The starting design was an 85-residue helical minibinder against an N-acetyltransferase family protein from Micrococcales.

Target sequence: MAHHFRDAIAADDVALAEIYGHYVSTTVVTFDIVEVTPEIMTAKRVAVEESGLPFIVAVDENERVLGYAAMFPWRPKAAYKHTVEGSIYLSPAATGQGVGGALLTELLERGRQIGIREVIAVISDEGTEASVHLHQKLGFESIGHLKRVGFKFGRWVGTYLLQKSLDA

Starting binder sequence: SRRRRRRLRRMIQRLPVLFAAASSKRSSDEERREARREIEAIRREYARDRANADDDDEETRQLSADVAQMLEAYRAGLWKFYFPQ

A model of the two together, with the target as the first chain:
Amino acid sequence: MAHHFRDAIAADDVALAEIYGHYVSTTVVTFDIVEVTPEIMTAKRVAVEESGLPFIVAVDENERVLGYAAMFPWRPKAAYKHTVEGSIYLSPAATGQGVGGALLTELLERGRQIGIREVIAVISDEGTEASVHLHQKLGFESIGHLKRVGFKFGRWVGTYLLQKSLDA
Amino acid sequence: SRRRRRRLRRMIQRLPVLFAAASSKRSSDEERREARREIEAIRREYARDRANADDDDEETRQLSADVAQMLEAYRAGLWKFYFPQ
């Protein structure tokens, strides 16, 4: 699938809300439970931008948003400033076509360029085998499995923890 | 109740927008002040909602906990850490 990457912009926020909102309302891959609006995605994008971290989109030749990826601060103490959590979400129509791997690769490179040294992925343990495999293929190491840590749709859900060093 | 959940969902939808407006370099001083006043109004509304809470089901408790965590993260200057998951 033909695509290219760029920083997310305000015009993308409707598409970002559609993509993320799909996963919020229909899956446990995120523990958010409230309907997503474009204004919520504006707030997330601005928070990332003002933290000096990347928020990028994959777009096709017609500027249709295929997916997004972003880095968020891991924890508030200053000692954590070189460590981030990475997130990636694809439009359902763009899955299984190599876009996810290319988008995550681009996110990691942008993080490296700004001095990020460690990236953590937190991946729900239901319906996410492809995501775990993708992250491992890109050099993330499995570091743990937190069972029964989220509660959504009336049931407990765990998370896999994966980590990649950008120094290596 | 259904009405309580609707109010809590609206708070969750509004608070990130207001936090960004209160904190963004793109906001004017007046926009920041207005956002802070609205955040405080929501904080007071939530306090009243909490004082009247009774017989909450699990979803309502989760929504209420999310509002509380967002307001506390904002008060502590940590609201940006609420978003990743």

The binder's first helix lay across target loop residue Val34 and the target helix spanning Glu39 to Ser51, with the following binder loop meeting that helix's acidic end. Binder helix 3 reached target Ile33 and Phe151, while helix 4 and the tail sat between the target helix and target Phe72 to Pro76. All structures and binding effects described here are model predictions, not experimental findings. Each step made substitutions in the best binder so far, called the template.

## Step 1: Helices 1 and 3

R9M + P16E + D66S replaced an arginine resting on target Val34, a proline grazing target Ala43 and an aspartate grazing target Ile33. Think of the set as roughly neutral for predicted binding; the template stayed. Met9 only brushed Val34, Glu16 approached the like-charged target Asp32, and Ser66 had no steady partner. Gains at binder Arg26 and Phe83 may have offset losses elsewhere in helix 4.

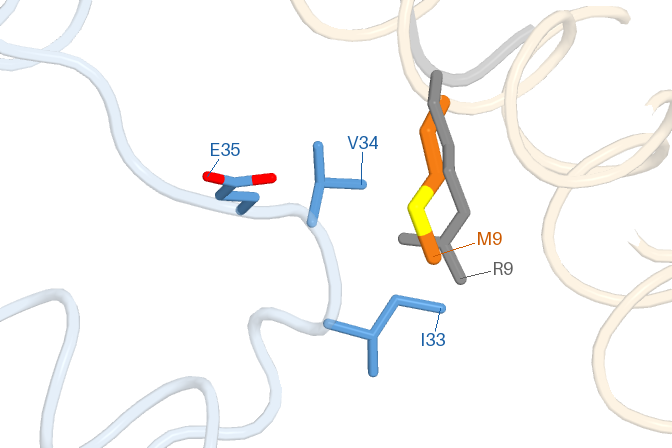
R9M beside target Ile33, Val34 and Glu35, with the old side chain gray, the new one orange and target residues blue. Each close-up shows one of several predicted models, with close polar atoms joined by dashes; the text follows the consensus of the predictions, so the two can differ.

## Step 2: The loop after helix 1

K25V + R26E altered Lys25, whose backbone hydrogen-bonded to target Glu50, and Arg26, which formed a salt bridge with target Glu49 near Arg45. The computed verdict was strongly detrimental. The variant could not be placed reliably, plausibly because Glu26 would turn attraction to the target's glutamates into repulsion.

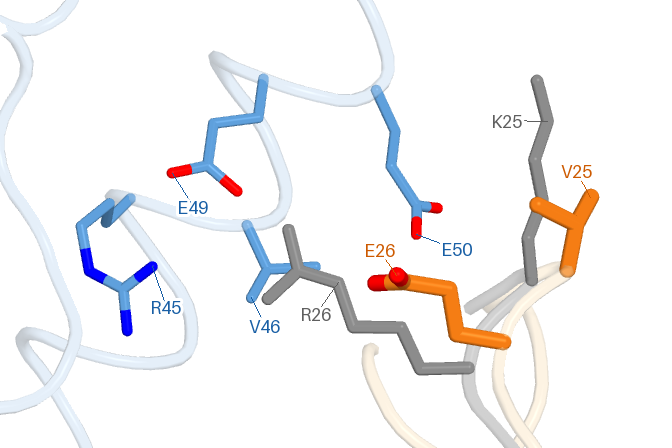
R26E and K25V overlaid on the template's pose, near target Arg45, Glu49 and Glu50.

## Step 3: Facing two target phenylalanines

E58Q + P84W changed the residues lying against target Phe151 and Phe72, respectively. Within the binder, the pair left predicted affinity about the same and was not kept. Both new side chains retained their partners, while binder Trp79 lost target Ala47 and binder Phe83 lost Phe72. Extra bulk in the tail apparently offered no net benefit.

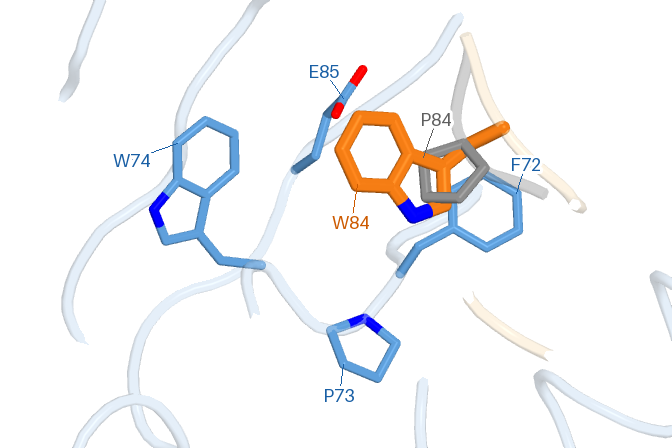
P84W with target Phe72, Pro73, Trp74 and Glu85.

## Step 4: Along helix 4

L78I + F81Y + F83R changed three helix 4 contacts. Leu78 had touched target Pro76, Phe81 had covered target Pro73, Arg75 and Pro76, and Phe83 had nestled among target Ala43, Lys44, Ala47 and Phe72. This amounted to a large downgrade in predicted binding. No dependable pose emerged. Putting a charge in Phe83's largely nonpolar site was a likely cause, though it was not isolated.

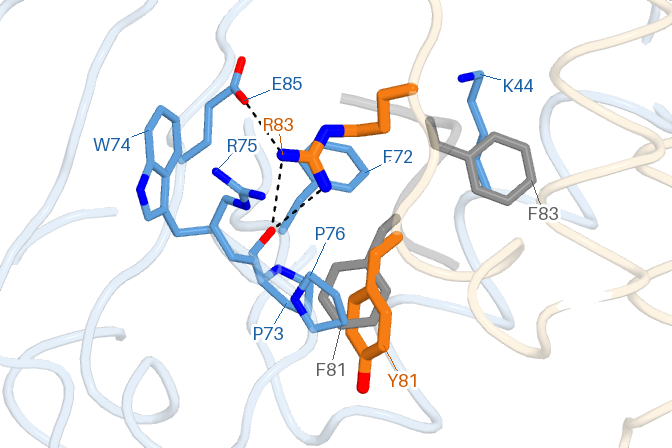
F83R and F81Y with target Lys44 and Phe72 through Pro76.

## Step 5: A lysine near each end

R9K + P84K replaced the arginine on target Val34 and the proline on target Phe72. The variant was judged beneficial for modelled binding and became the template. Lys9 kept Val34, while Lys84 lay against target Phe72, Trp74 and Glu85 and hydrogen-bonded to the Trp74 backbone. Binder Gln85 also gained contacts with target Glu85 and Val122. These gains suggest the tail was responsible, although the substitutions were not separated.

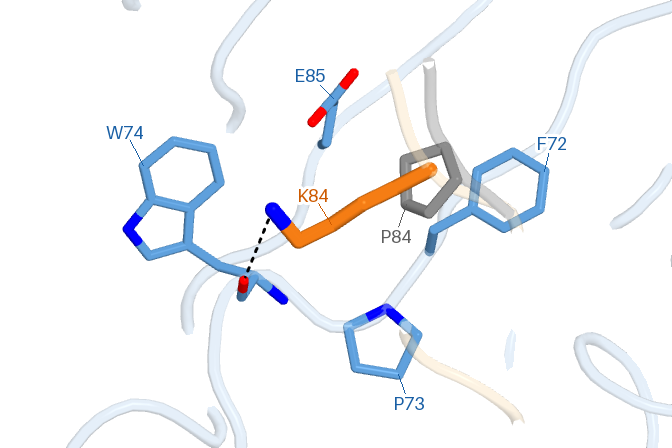
P84K with target Phe72, Pro73, Trp74 and Glu85.

## Step 6: Aromatic exchanges

I12Y + W79K + F81W altered Ile12 on target Val34, Trp79, which had met target Ala47 in the starting design, and Phe81 along target Pro73 to Pro76. The change sharply decreased the binder's predicted affinity. Its placement became uncertain; the larger rings may have fitted poorly, or losing Trp79 may have unsettled helix 4.

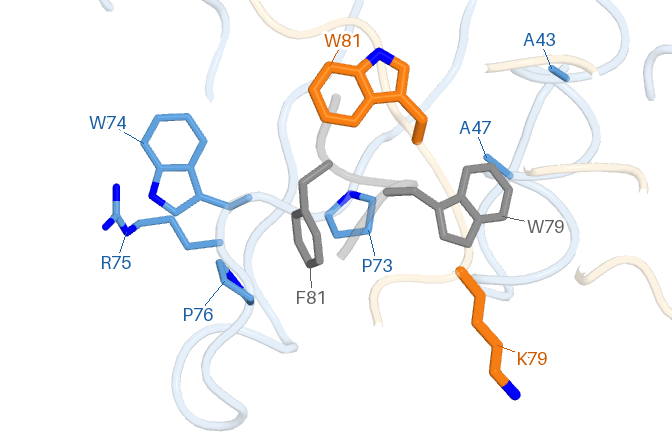
F81W and W79K overlaid on the template's pose, near target Ala47 and Pro73 through Pro76.

## Step 7: Helices 1 and 4

P16N + L78R + F83L replaced the proline skimming target Ala43, the leucine on target Pro76 and the ring between the target helix and Phe72. Think of this as a major downgrade to expected binding. No trustworthy complex resulted. Leucine is hydrophobic but may not have filled the ring's space, and Arg78 could also have hurt.

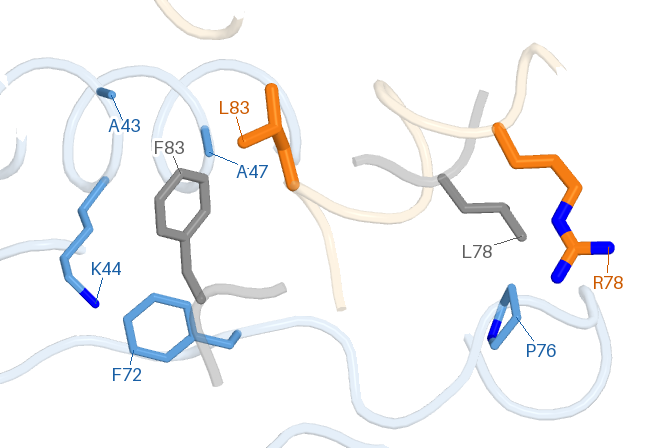
F83L and L78R overlaid on the template's pose, near target Lys44, Ala47, Phe72 and Pro76.

## Step 8: Position 20

A20V enlarged a helix 1 residue that sat against target Ala43. The predicted verdict was beneficial, and Val20 entered the template. It kept Ala43 and reached target Val46, while binder Phe83 regained a backbone hydrogen bond to target Lys44 and binder Lys80 eased off target Ala47. This lone substitution earned the credit, probably by filling nonpolar space between the helices.

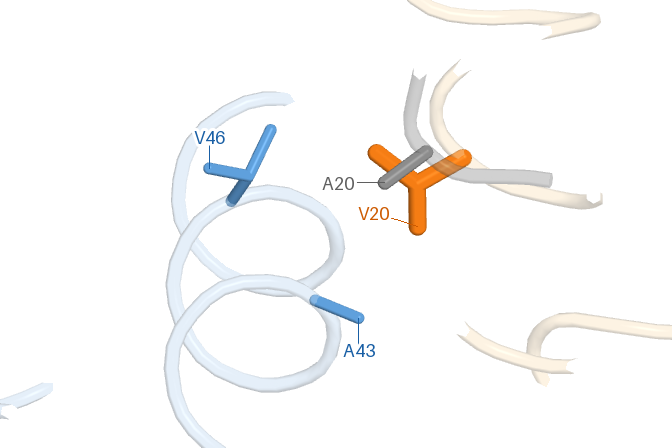
A20V with target Ala43 and Val46.

## Step 9: Neighbors in helix 1

I12W + Q13Y put rings at two positions touching target Val34. Gln13 had also contacted target Ile40 and hydrogen-bonded to the backbone of target Glu35. Together, the substitutions greatly lowered computed affinity. The binder had no well-defined pose, perhaps because the rings crowded the target loop and displaced that hydrogen bond.

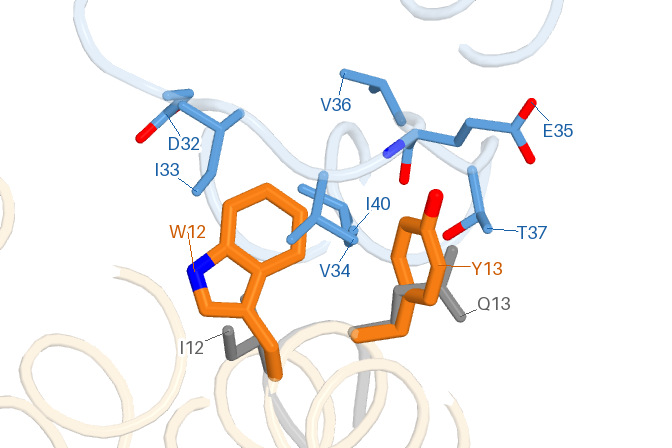
Q13Y and I12W overlaid on the template's pose, near target Val34, Glu35 and Ile40.

## Step 10: A proline and altered charges

V20P + R26Q + E58R changed Val20 on target Ala43 and Val46, Arg26, now paired with both target Glu49 and Glu50, and Glu58 on target Phe151. The result was a steep downgrade in modelled binding. No new contacts could be assigned reliably. Proline may have distorted helix 1, and neutral Gln26 could not supply the salt bridges.

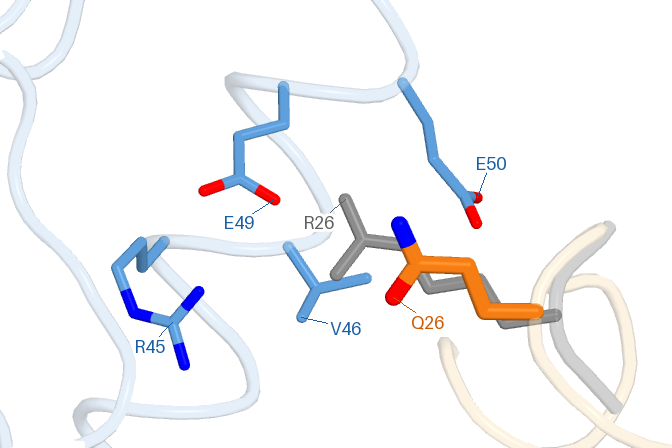
R26Q with target Arg45, Val46, Glu49 and Glu50.

## Step 11: Smaller side chains

V20A + L78S + F83S trimmed Val20 on target Ala43 and Val46, Leu78 on target Pro76, and Phe83 between the target helix and Phe72. The variant was assessed as highly detrimental to predicted binding. It found no convincing position, probably because so much nonpolar surface disappeared at once.

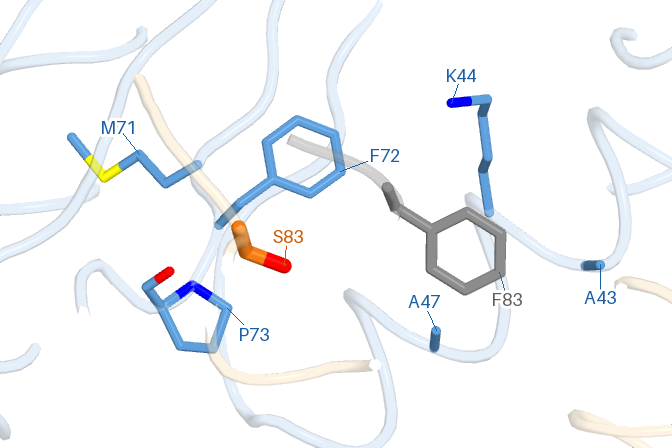
F83S overlaid on the template's pose, near target Ala43, Lys44, Ala47 and Phe72.

## Step 12: Helix 4 and the tail

L78I + K80H + K84V replaced Leu78 on target Pro76, Lys80 at the edge of target Ser51, and Lys84 against target Phe72, Trp74 and Glu85. Within the binder, these changes decreased expected affinity. Ile78 kept Pro76, and His80 only grazed target Pro73. Val84 retained Phe72 and Glu85 but lost both the packing and the hydrogen bond with Trp74, a plausible source of the decline.

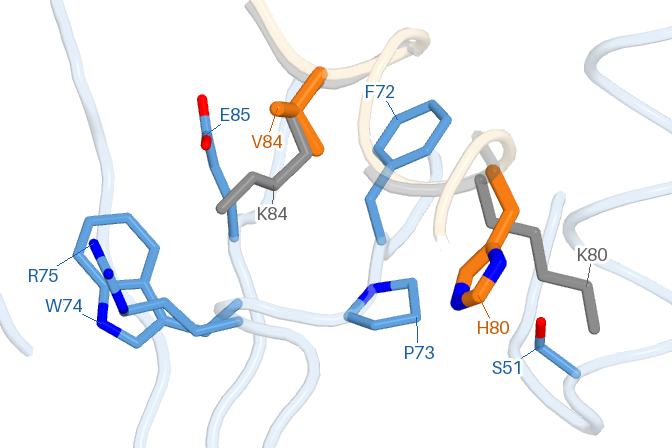
K84V and K80H with target Ser51, Phe72, Pro73, Trp74 and Glu85.

## Step 13: Charge near the C-terminus

K80A + K84E + Q85L removed the same two lysines and the terminal glutamine, which lay against target Tyr20 and Tyr89. Consider this a large downgrade to computed binding. Ala80 had no lasting contact, and Leu85 shifted to target Thr30, Phe31 and Val122. Glu84 stayed on target Phe72 but brought negative charge beside target Glu85, so repulsion probably contributed.

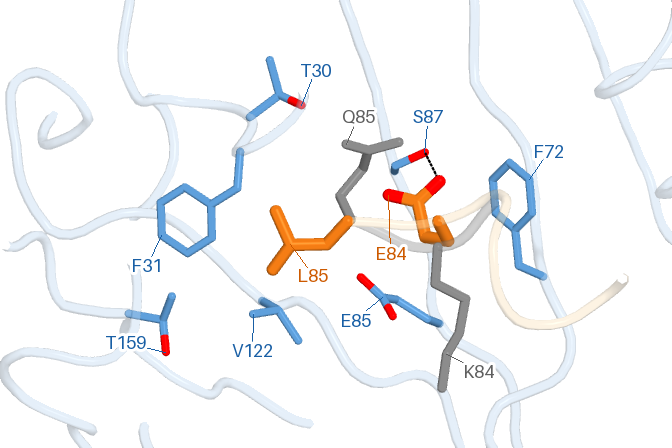
Q85L and K84E with target Thr30, Phe31, Phe72, Glu85 and Val122.

## Step 14: Polar contacts in helices 1 and 3

Q13L + E58P + Q62N changed Glu58 on target Phe151 and the glutamines that hydrogen-bonded to the target backbone at Glu35 and Phe151. The modelled verdict was severely detrimental. Leu13 still touched target Val34 and Ile40, but both hydrogen bonds vanished, and Pro58 and Asn62 scarcely reached Phe151. Binder Lys25 also lost its bond to target Glu50. These losses, perhaps with helix strain from proline, apparently outweighed gains at binder Pro16 and Lys84.

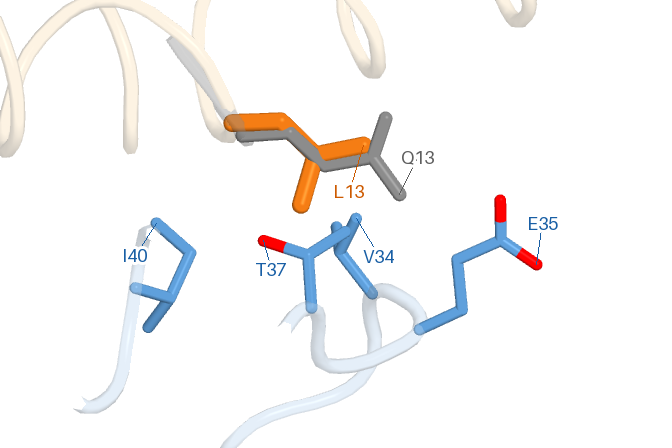
Q13L with target Val34, Glu35, Thr37 and Ile40.

## Step 15: Positions 23, 78 and 85

S23E + L78T + Q85N replaced a serine with no steady partner, the leucine on target Pro76 and the glutamine on target Tyr20 and Tyr89. The combination increased predicted affinity and became the template. Glu23 stayed free, and Thr78 kept Pro76. Asn85 hydrogen-bonded to both tyrosines, touched target Thr30 and made a backbone-to-backbone hydrogen bond with target Phe31, while binder Lys84 gained a salt bridge to target Glu85. The shorter amide seemed to fit this polar site better, though it was not tried alone.

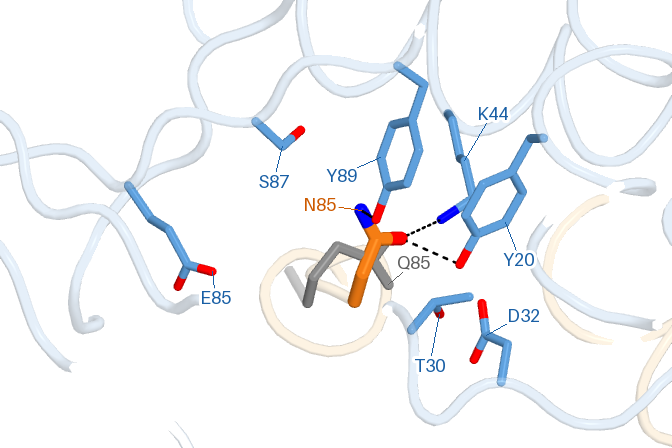
Q85N with target Tyr20, Thr30, Glu85 and Tyr89.

## Step 16: Helix 1 and its loop

Q13F + S24A + K25L altered Gln13, bonded to the target Glu35 backbone, and two residues hydrogen-bonded to target Glu50. Think of it as a severe downgrade to predicted binding. The pose was left in doubt. Phe13 and Ala24 lacked hydrogen-bonding side chains, a likely cost, whereas Leu25 could in principle have kept its backbone bond.

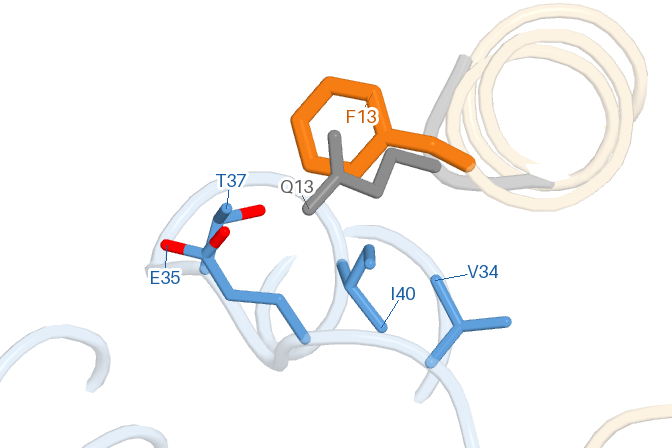
Q13F with target Val34, Glu35, Thr37 and Ile40.

## Step 17: Positions 16, 29 and 80

P16Y + D29E + K80M changed Pro16, just reaching target Ala43, Asp29, without a steady contact, and Lys80, skimming target Ala47, Glu50 and Ser51. The computed verdict was beneficial, and all three entered the template. Tyr16 and binder Val17 now met target Ile40, Met80 settled against target Ala47, Val48 and Pro73, and Glu29 remained unengaged. Fuller nonpolar packing probably helped, as might removing a proline from helix 1.

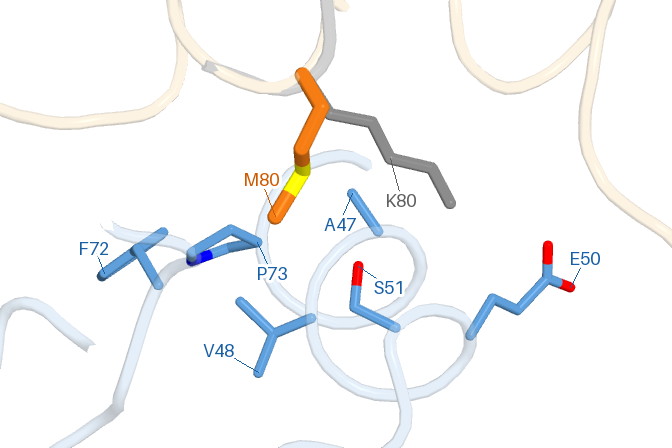
K80M with target Ala47, Val48 and Pro73.

## Step 18: A hydroxyl in helix 3

Y74F removed the hydroxyl from binder Tyr74, which had no persistent target contact. The substitution left expected affinity essentially unaltered and was not kept. Phe74 likewise made no steady contact, which may explain the result.

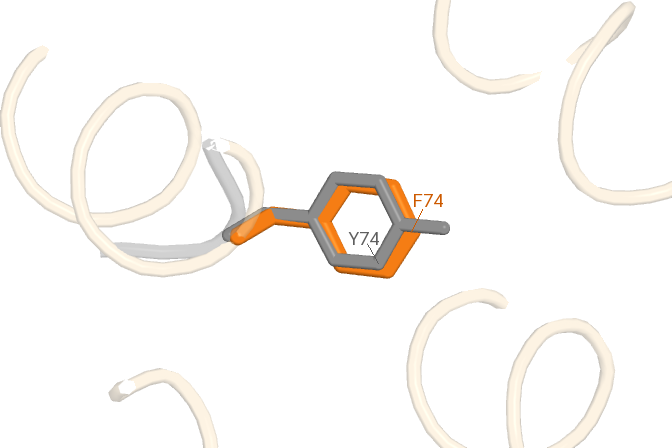
Y74F, with no target residue close enough to be drawn.

## The final design and what the target wants

The best design came from step 17 and carried R9K + P16Y + A20V + S23E + D29E + L78T + K80M + P84K + Q85N. Its predicted binding was far better than the starting design's, and its interface was modelled with confidence.

Final binder sequence: SRRRRRRLKRMIQRLYVLFVAAESKRSSEEERREARREIEAIRREYARDRANADDDDEETRQLSADVAQMLEAYRAGTWMFYFKN

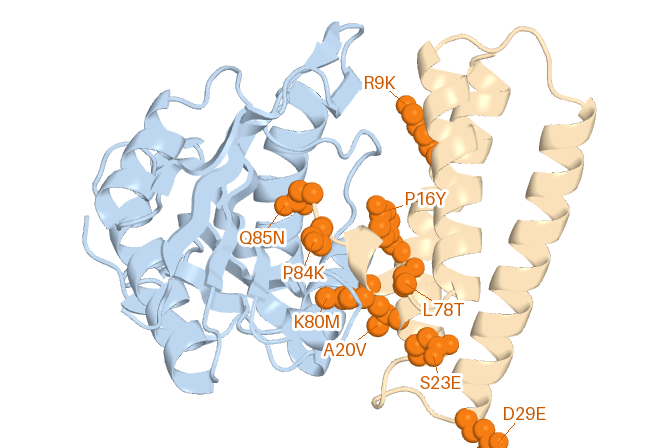
The final complex, with the target pale blue, the binder pale orange and side chains that differ from the start as orange spheres.

The predictions favored nonpolar packing along the target's Val34 loop and adjoining helix, supplied by binder Ile12, Tyr16, Val17, Val20 and Met80. They also favored keeping binder Phe81 on target Pro73 to Pro76 and binder Phe83 between the target helix and Phe72. Only Val20's benefit was isolated; the other preferences were inferred from grouped substitutions.

Around that core, they favored specific polar partners: binder Gln13 and Gln62 for the target backbone, binder Ser24 and Arg26 for the acidic patch at target Glu49 and Glu50, binder Lys84 for target Trp74 and Glu85, and binder Asn85 for target Tyr20 and Tyr89. Binder positions 9, 74 and 78 tolerated some variation.

The predictions disfavored combinations that put large rings at binder positions 12 and 13, acids at 26 or 84, or prolines at helical positions 20 or 58, and every tested combination that replaced Gln13, Phe81 or Phe83.